# Changing a nanobody against fructose-2,6-bisphosphatase

The target was a fructose-2,6-bisphosphatase from Rhodobacterales.

Target sequence: MLLTPPDLYVVRHGETEWNRIGRWQGPLDSALTPRGEAQARAMGRLLAEMGVTPATHRFDVSPQGRARRTAELILNGAGEARVDDRLREIGVGAWAGRNREEIRVEAGLGPDAHFLALYEAAPGGEPFEALLARVTEYLKGLDRPTVAITHGVTSRFLRTAALGLGLDRVAEVPGGQGVIHHVAGGAHRTLDAGEPGDAA

Starting nanobody, numbered sequentially along the chain: QVQLQESGGGLVQPGGSLRLSCAASGFTFSGYATRWYRQAPGEEREFVAFILSFFEATNYADSVKGRFTISRDNGKNTLYLQMNSLKPEDTAVYFCVAQISDDYDSWGQGTQVTVSS

Predicted structure:
């Protein structure tokens, strides 16, 4: 199925306390670290320098607190992001709140396994097909240039769908935190907002 | 509506083998991680095995590793559990499970496996 969504920027929320210590979140939440806040501010500055503002783009955000806090810092008072539940992180079932290395060992996955394999293995977790379906429905509803503020796995699936790719290609789509992904006209680029911790 | 139907259970002597099948309707095993669980009398359900779709990995409970093999046949839309070297402690009702969403799993009715001399 071909999708031709409007111009789309996709960002992951800034580093959280649980990101820092390797603890899985899913529907649970933890605060942004000082580095995570710096990441959010840097992404906001880059978007503004590019003329990507609430005047030119709609800002959509995951309902989860870490994403909403990131959106607040990105927007820096220039407007408000619209909450959309379809931008929430992949459900991780029984593994919410647990340490990543402990669950990897429990799942019997080697250290070289693709990290998405661990998400696929989560007992009671959200199937990849379900995640793809909800981000595809989100894309079909877009009617203007948009910035989507979301999470690591959801960002990959959203961009996979926006590029017209199937699930078999999701591992090819780049990740990153503190970067801005841009999808337009079937093309993808990643923009680096700079190193966190730089002096103001 | 998702429906899962297990079959292939029965009475077997220690050291014997059984092959369990799980047929699905309203659901396609390809593209999904799927699992076997078992429940012995008076005990909680316990994990037996899973098989991933996209990353083609399997895993097993320590108690069955080396003796049981999970597999699926996408052409028949059927999940399997080959059980070899069966022991009395493998006696349980065996369930296949499909994850429908992050809030809900579909379970079959189960098939009884009894290992006794």
């Amino acid at each position: 199925m071909l999708l031709t969504p409007p111009d789309l920027y996709v960002v992951r929320h800034g580093e959280t306390e649980w990101n820092r210590i390797g603890r899985w979140q899913g529907p649970l939440d933890s605060a942004l670290t000082p580095r995570g806040e710096a990441q959010a501010r840097a992404m906001g500055r880059l978007l503004a320098e590019m003329g990507v503002t609430p005047a030119t783009h709609r800002f959509d955000v995951s309902p989860q607190g870490r994403a909403r806090r990131t959106a607040e810092l990105i927007l820096n008072g220039a407007g408000e992001a619209r909450v959309d539940d379809r931008l929430r992180e992949i459900g991780v079932g029984a593994w919410a709140g647990r340490n990543r290395e402990e669950i990897r060992v429990e799942a019997g996955l080697g250290p070289d396994a693709h990290f998405l394999a661990l998400y696929e293995a989560a007992p009671g977790g959200e199937p990849f097909e379900a995640l793809l379906a909800r981000v595809t429905e989100y894309l079909k509803g877009l009617d203007r240039p948009t910035v989507a503020i979301t999470h690591g796995v959801t960002s990959r699936f959203l961009r996979t769908a926006a590029l017209g790719l199937g699930l078999d290609r999701v591992a090819e789509v780049p990740g990153g935190q503190g970067v801005i992904h841009h999808v337009a006209g079937g093309a993808h680029r990643t923009l680096d907002a700079g190193e966190p911790g730089d002096a103001a | 509506q998702v429906q899962l139907q297990e079959s292939g259970g029965g009475l077997v002597q220690p050291g014997g083998s059984l092959r369990l099948s799980c047929a699905a309707s309203g659901f396609t095993f390809s593209g999904y991680a799927t699992r076997w669980y078992r429940q012995a009398p008076g005990e909680e359900r316990e994990f037996v095995a899973f098989i991933l779709s996209f990353f083609e990995a399997t895993n097993y409970a320590d108690s069955v590793k080396g003796r049981f093999t999970i597999s699926r046949d996408n052409g028949k839309n059927t999940l399997y559990l080959q059980m070899n070297s069966l022991k009395p402690e493998d006696t349980a009702v065996y369930f296949c499970v499909a994850q429908i969403s992050d809030d809900y799993d579909s379970w079959g009715q189960g098939t009884q496996v009894t290992v006794s001399s």

All structures and binding effects described here came from computational prediction, and none was measured.

1. The first mutant combined Gly31→Ser in the binder's CDR1 with Gln99→Lys and Ile100→Val in CDR3. Gly31 had grazed the target's Glu129 and Ile100 its Pro127, while Gln99 had hydrogen-bonded to the backbone of Ala122, Gly124 and Gly125. Swapping in the trio left a stronger predicted binder, which became the incumbent, the best design so far. Ser31 rested against Glu129, Lys99 kept the Gly124 bond and leaned on Pro127, and Val100 still only brushed that proline. The closer packing may have helped, but no single change could be credited.

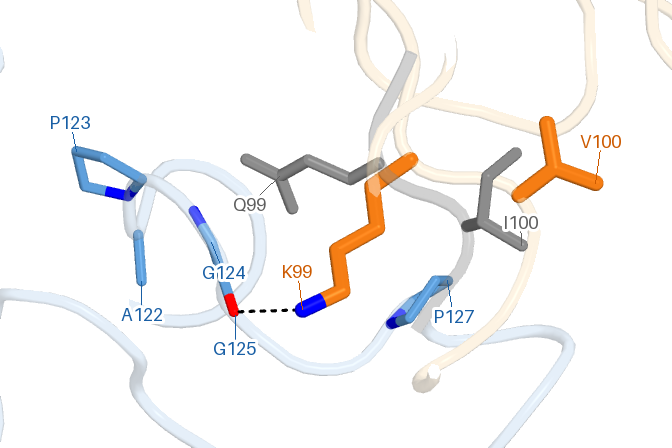
Gln99→Lys and Ile100→Val near the target's Ala122 to Gly125 and Pro127, with old side chains gray, new ones orange and target residues blue. Only one of the repeated predictions is pictured each time, with dashes for its possible hydrogen bonds; the text goes by what most predictions agree on, which may be fewer bonds.

2. Next came Ser53→Tyr in CDR2, where the serine had used its backbone to hydrogen-bond to the target's Glu120. Under this change, predicted binding was worse, and the serine stayed. Tyrosine made the same bond and nothing more. A main-chain bond gains little from a bigger side chain, so the ring probably added bulk without finding a partner.

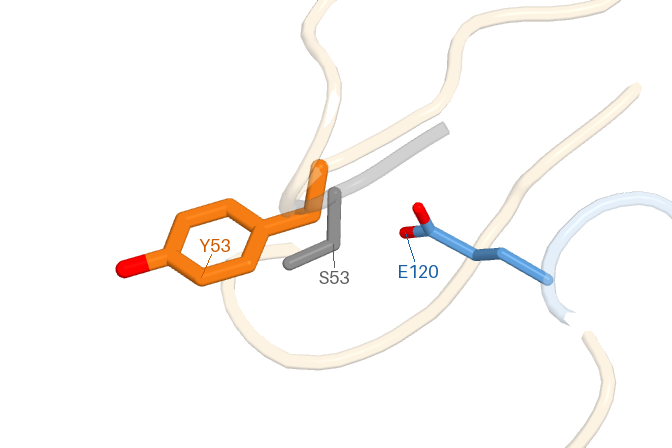
Ser53→Tyr beside the target's Glu120.

3. Lys99→Ile replaced the CDR3 lysine that had bonded to the target's Gly124 backbone and lain against Pro127. In the presence of isoleucine, predicted binding appeared greatly diminished, and the incumbent stood. The mutant could not be placed reliably on the target. Isoleucine branches close to its own backbone, and may have been too bulky there to fit beside the target's loop.

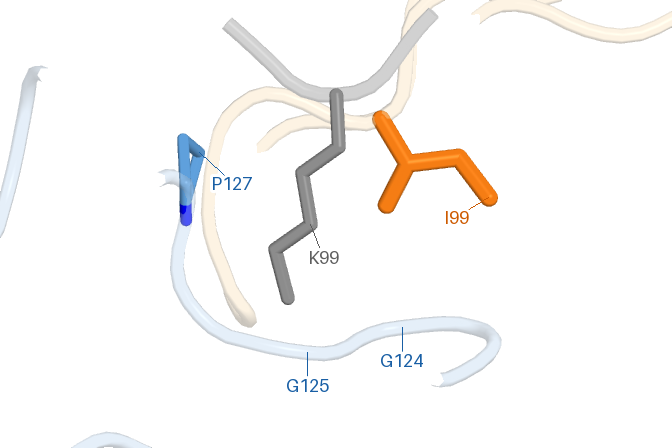
Lys99→Ile, laid onto the earlier design's pose, with the target's Gly124, Gly125 and Pro127.

4. Leu52→Asn altered a CDR2 residue nestled against Ala117, Glu120 and Ala121 on a target helix. The change seemed to hurt predicted binding badly and was dropped. No trustworthy complex emerged. The alanines offer a small nonpolar surface, which likely suited leucine much better than a polar amide that would have to shed water to sit there.

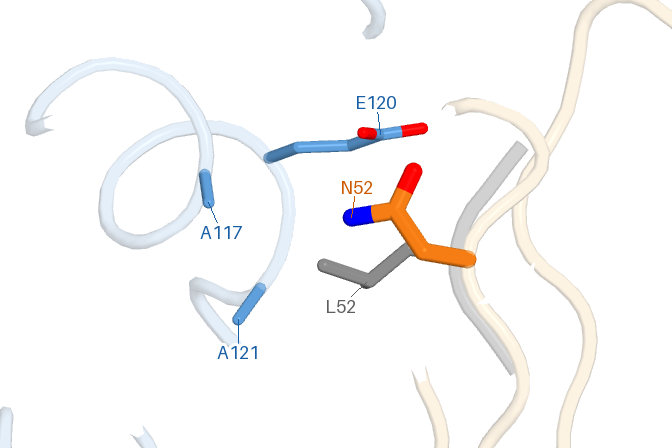
Leu52→Asn, laid onto the earlier design's pose, with the target's Ala117, Glu120 and Ala121.

5. Asp103→Gly removed a CDR3 side chain that had made no lasting contact with the target. Swapping in glycine gave a stronger predicted binder and a new incumbent. Gly103 formed a backbone-to-backbone hydrogen bond with the target's Gly124, while the binder's Lys99 left Gly124 and bonded to the backbone of Tyr119, Glu120 and Ala122. Glycine's flexibility plausibly let the two loops meet, and shedding a negative charge near an acidic surface may also have helped.

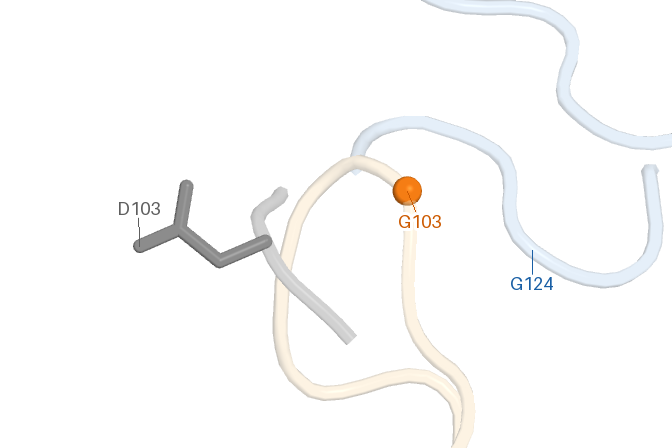
Asp103→Gly beside the target's Gly124, with the old binder laid onto the new pose.

6. Tyr32→Lys exchanged a CDR1 ring that had lain against the target's Pro127 and Glu129. Under this change, predicted binding was far worse, so the tyrosine remained. Lys32 made a salt bridge with Glu129 but lost Pro127. Aromatic rings stack well against proline, and an ion pair competing with water was apparently a poor substitute.

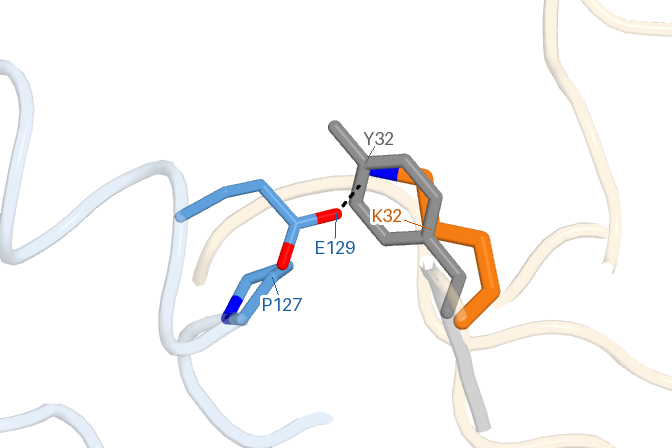
Tyr32→Lys with the target's Pro127 and Glu129.

7. Ser53→Arg returned to the CDR2 serine whose backbone bonded to the target's Glu120. With arginine present, predicted binding appeared diminished, and the incumbent was kept. The backbone bond survived, but no salt bridge formed despite the neighboring glutamate. Like tyrosine, arginine seemed to bring size that this position could not use.

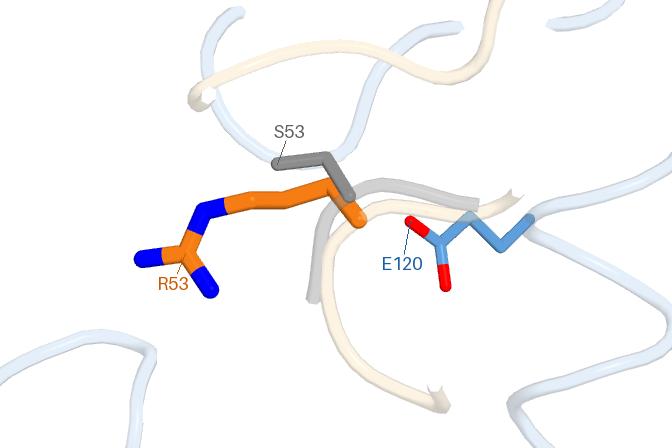
Ser53→Arg beside the target's Glu120.

8. Lys99→Gly removed the CDR3 side chain that now bonded to the backbone of the target's Tyr119, Glu120 and Ala122 and rested against Gly125 and Pro127. The change seemed to help predicted binding, and this mutant became the incumbent. Gly99 kept only a glancing contact with Pro127, so the contacts did not explain the gain. Perhaps confining a charged lysine had cost more than its bonds repaid. A preference for room here would also fit the isoleucine result.

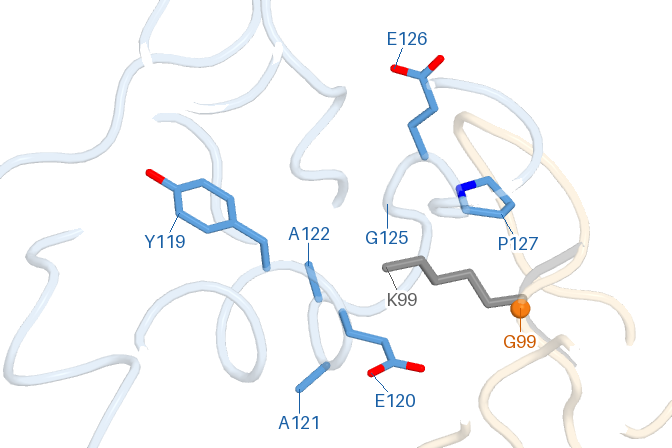
Lys99→Gly with the target's Tyr119 to Ala122 and Gly125 to Pro127.

9. This mutant joined Phe50→Met and Phe54→Thr in CDR2 with Ser101→Ala in CDR3. Phe50 had contacted the target's Ala107 and Ala121, Phe54 had bonded to Glu120 through its backbone and covered Phe128 and Leu167, and Ser101 had skimmed Gly124, Gly125 and Pro127. Swapping in all three left a much weaker predicted binder, and none was kept. Met50 lost Ala107, Thr54 lost Leu167, and Ala101 made no lasting contact. The binder's Tyr32 also slipped off Glu129, and its Asp102 off Glu126. Losing two rings probably thinned the nonpolar packing, though the blame could not be divided.

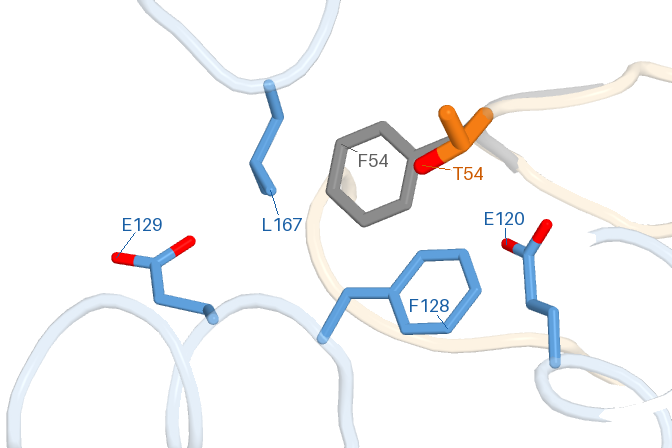
Phe54→Thr with the target's Glu120, Phe128, Glu129 and Leu167.

10. Phe29→Leu in CDR1 came together with Phe50→Met and Gly99→Lys. Phe29 had no regular target contact, Phe50 had touched Ala107 and Ala121, and Gly99 had grazed Pro127. Under these changes, predicted binding was worse, and the incumbent held. Leu29 stayed off the target, Met50 again lost Ala107, Lys99 recovered its backbone bonds, and the binder's Arg35 gained contact with Pro123. Restoring lysine undid an earlier gain and could have accounted for the decline, but the other changes may have contributed.

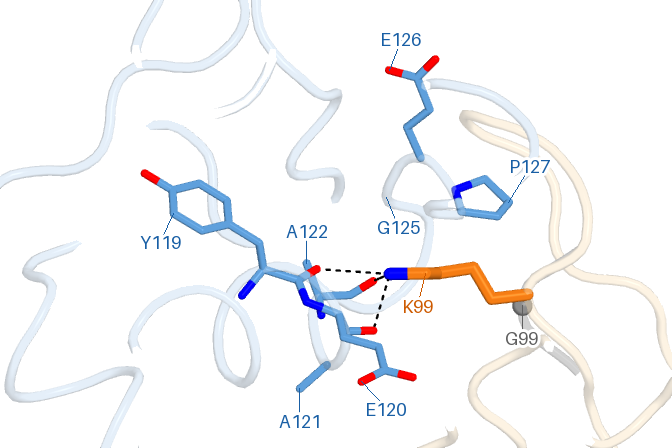
Gly99→Lys with the target's Tyr119 to Ala122 and Gly125 to Pro127.

11. Phe54→Thr was then made alone, replacing the CDR2 ring that had covered the target's Phe128 and Leu167. In its presence, predicted binding appeared sharply diminished, and the incumbent kept its phenylalanine. Thr54 retained the backbone bond to Glu120 and the Phe128 contact but fell short of Leu167. In this setting, the smaller side chain apparently left part of the hydrophobic patch uncovered.

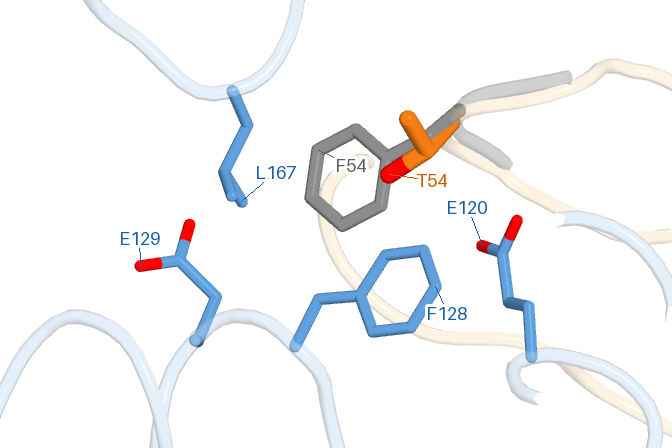
Phe54→Thr with the target's Glu120, Phe128, Glu129 and Leu167.

12. Arg35→Val in CDR1 accompanied Val100→Ile and Asp102→Asn in CDR3. Arg35 had bonded to the target's Ala121 backbone, Val100 had brushed Pro127, and Asp102 had sat against Glu126 despite their like charges. The combination seemed to hurt predicted binding severely and was discarded. With no dependable model of the complex, the cause remained uncertain. Valine's inability to replace arginine's hydrogen bonding was a reasonable suspect, and any benefit from neutralizing Asp102 could not be seen.

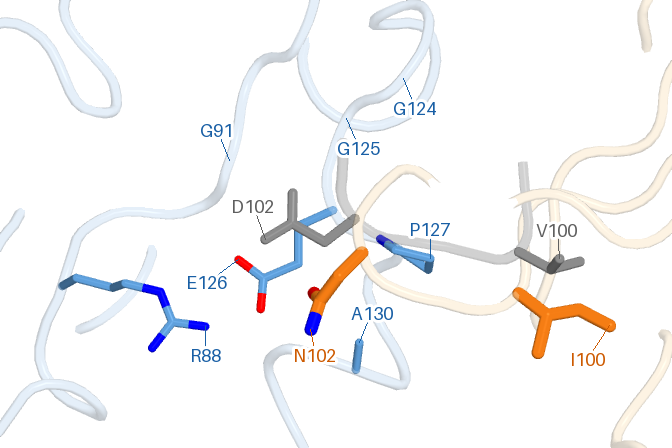
Asp102→Asn and Val100→Ile with target residues including Arg88, Glu126 and Pro127.

13. This mutant carried Phe29→Leu and Thr34→Met in CDR1, along with Phe54→Thr. Neither CDR1 residue had steadily touched the target, whereas Phe54 had covered Phe128 and Leu167. Swapping in this set produced a stronger predicted binder, the new incumbent. Leu29 and Met34 remained off the target, but Thr54 now reached both Phe128 and Leu167, and the binder's Phe55 gained the target's Ala171. Since threonine alone had fared so poorly, one or both CDR1 changes presumably compensated, perhaps by repacking the nanobody's interior and shifting CDR2.

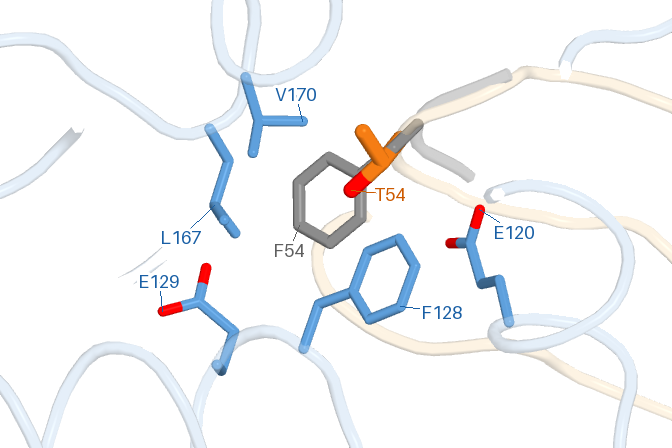
Phe54→Thr with the target's Glu120, Phe128, Glu129, Leu167 and Val170.

14. Arg35→Lys changed the CDR1 arginine that had hydrogen-bonded to the backbone of the target's Ala121 and Ala122. Under this change, predicted binding was worse, so arginine stayed. Lys35 lost those bonds and merely skimmed Ala121, Ala122 and Pro123. Because the charge was preserved, the reach and spread of arginine's hydrogen-bond donors were probably what mattered.

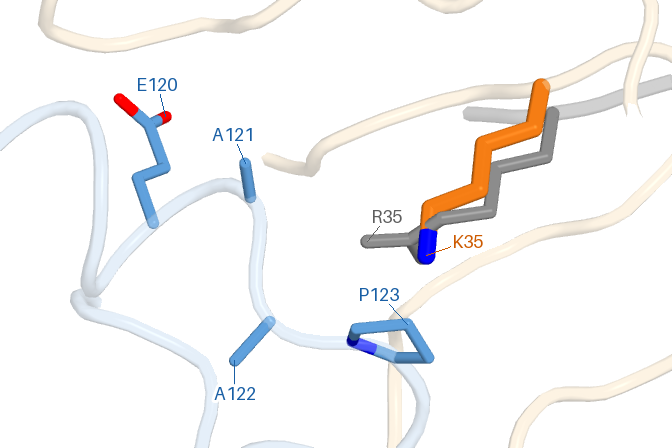
Arg35→Lys with the target's Glu120 to Pro123.

15. Phe50→Tyr and Ser53→Thr in CDR2 were combined with Asp102→Glu in CDR3. Phe50 now lay against the target's Leu109 and Ala121, Ser53 had its backbone bond to Glu120, and Asp102 adjoined Glu126. With these changes present, predicted binding appeared diminished, and the incumbent stood. Tyr50 bonded to the Ala107 backbone but lost Leu109, Thr53 kept the Glu120 bond, and Glu102 added Gly125 while staying near the like-charged Glu126. The binder's Arg35 and Asp105 lost their bonds to Ala122 and Gly124, respectively. These losses may have outweighed the gains, though no one change could be singled out.

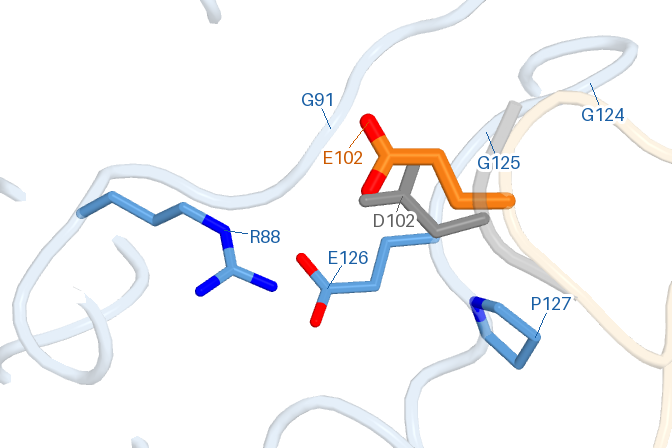
Asp102→Glu with target residues including Arg88, Gly125 and Glu126.

16. Ala33→Lys lengthened a CDR1 residue that had only grazed the target's Glu120. The change seemed to hurt predicted binding and was not kept. Lys33 bonded to the backbone of Glu120 and Ala122 and pressed against Ala121, while the binder's Arg35 gained contact with Pro123 but lost its Ala122 bond. The lysine probably competed with arginine for the same stretch of backbone, crowding positive charges together.

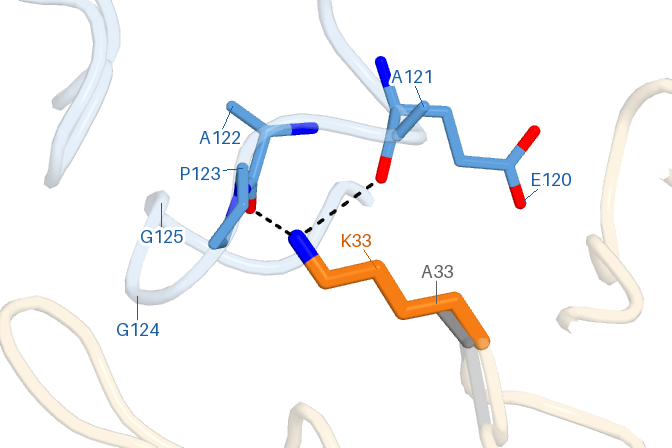
Ala33→Lys with the target's Glu120 to Gly125.

17. Leu52→Lys revisited the CDR2 leucine seated against the target's Ala117, Glu120 and Ala121. Swapping in lysine left a far weaker predicted binder, and leucine was retained. As with asparagine, no convincing complex was obtained. Even with Glu120 nearby, this spot appeared to need a nonpolar side chain.

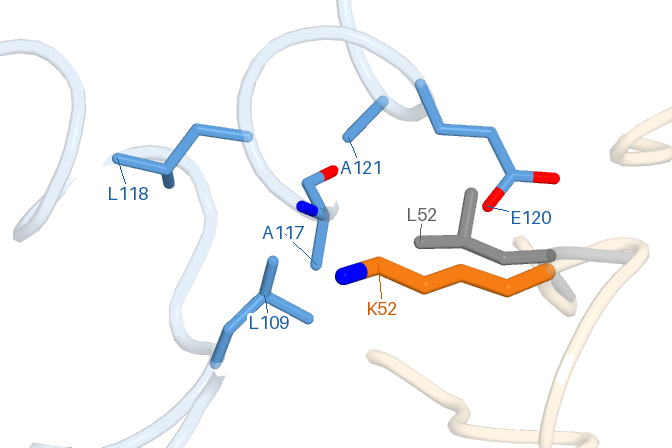
Leu52→Lys, laid onto the earlier design's pose, with target residues including Ala117, Glu120 and Ala121.

The best design overall was mutant 13, which was predicted to bind far better than the starting nanobody, with a confidently modelled interface. It carried Phe29→Leu, Gly31→Ser, Thr34→Met, Phe54→Thr, Gln99→Gly, Ile100→Val and Asp103→Gly.

Final sequence: QVQLQESGGGLVQPGGSLRLSCAASGFTLSSYAMRWYRQAPGEEREFVAFILSTFEATNYADSVKGRFTISRDNGKNTLYLQMNSLKPEDTAVYFCVAGVSDGYDSWGQGTQVTVSS

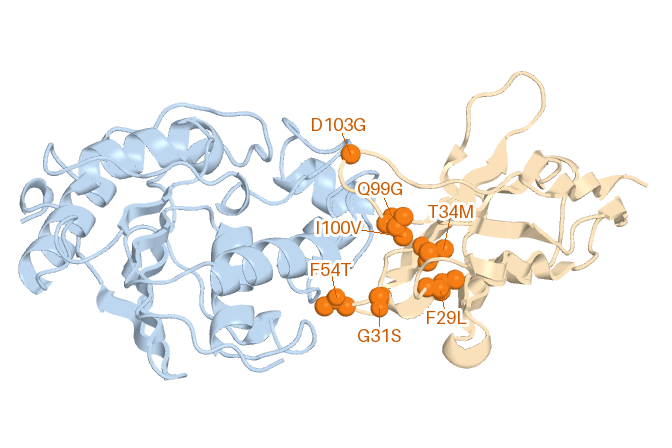
The whole final complex, with the target pale blue, the binder pale orange and side chains that differ from the start as orange spheres.

So what did this target want? The predictions favored nonpolar cover from CDR2: Leu52 against the target's Ala117 and Ala121, and Phe50 against Leu109 and Ala121, though position 50 was never changed alone. The binder's Phe55, never varied, spanned His114, Leu116, Ala117, Phe128 and Ala171. Position 54 did best when it reached both Phe128 and Leu167, which threonine managed only alongside Leu29 and Met34. The backbone of binder residues 53 to 55 held the target's Glu120, with a small serine preferred at 53.

Along the target's Ala121 to Pro127 stretch, the predictions favored Arg35 for backbone hydrogen bonds, an aromatic Tyr32 against the proline, a small Ala33, and glycines at binder positions 99 and 103, the latter pairing with Gly124. They argued against polar or charged residues at 52, bulk at 53, isoleucine at 99, and lysine at 32, 33, 35 or 99, even where it added a salt bridge or hydrogen bonds.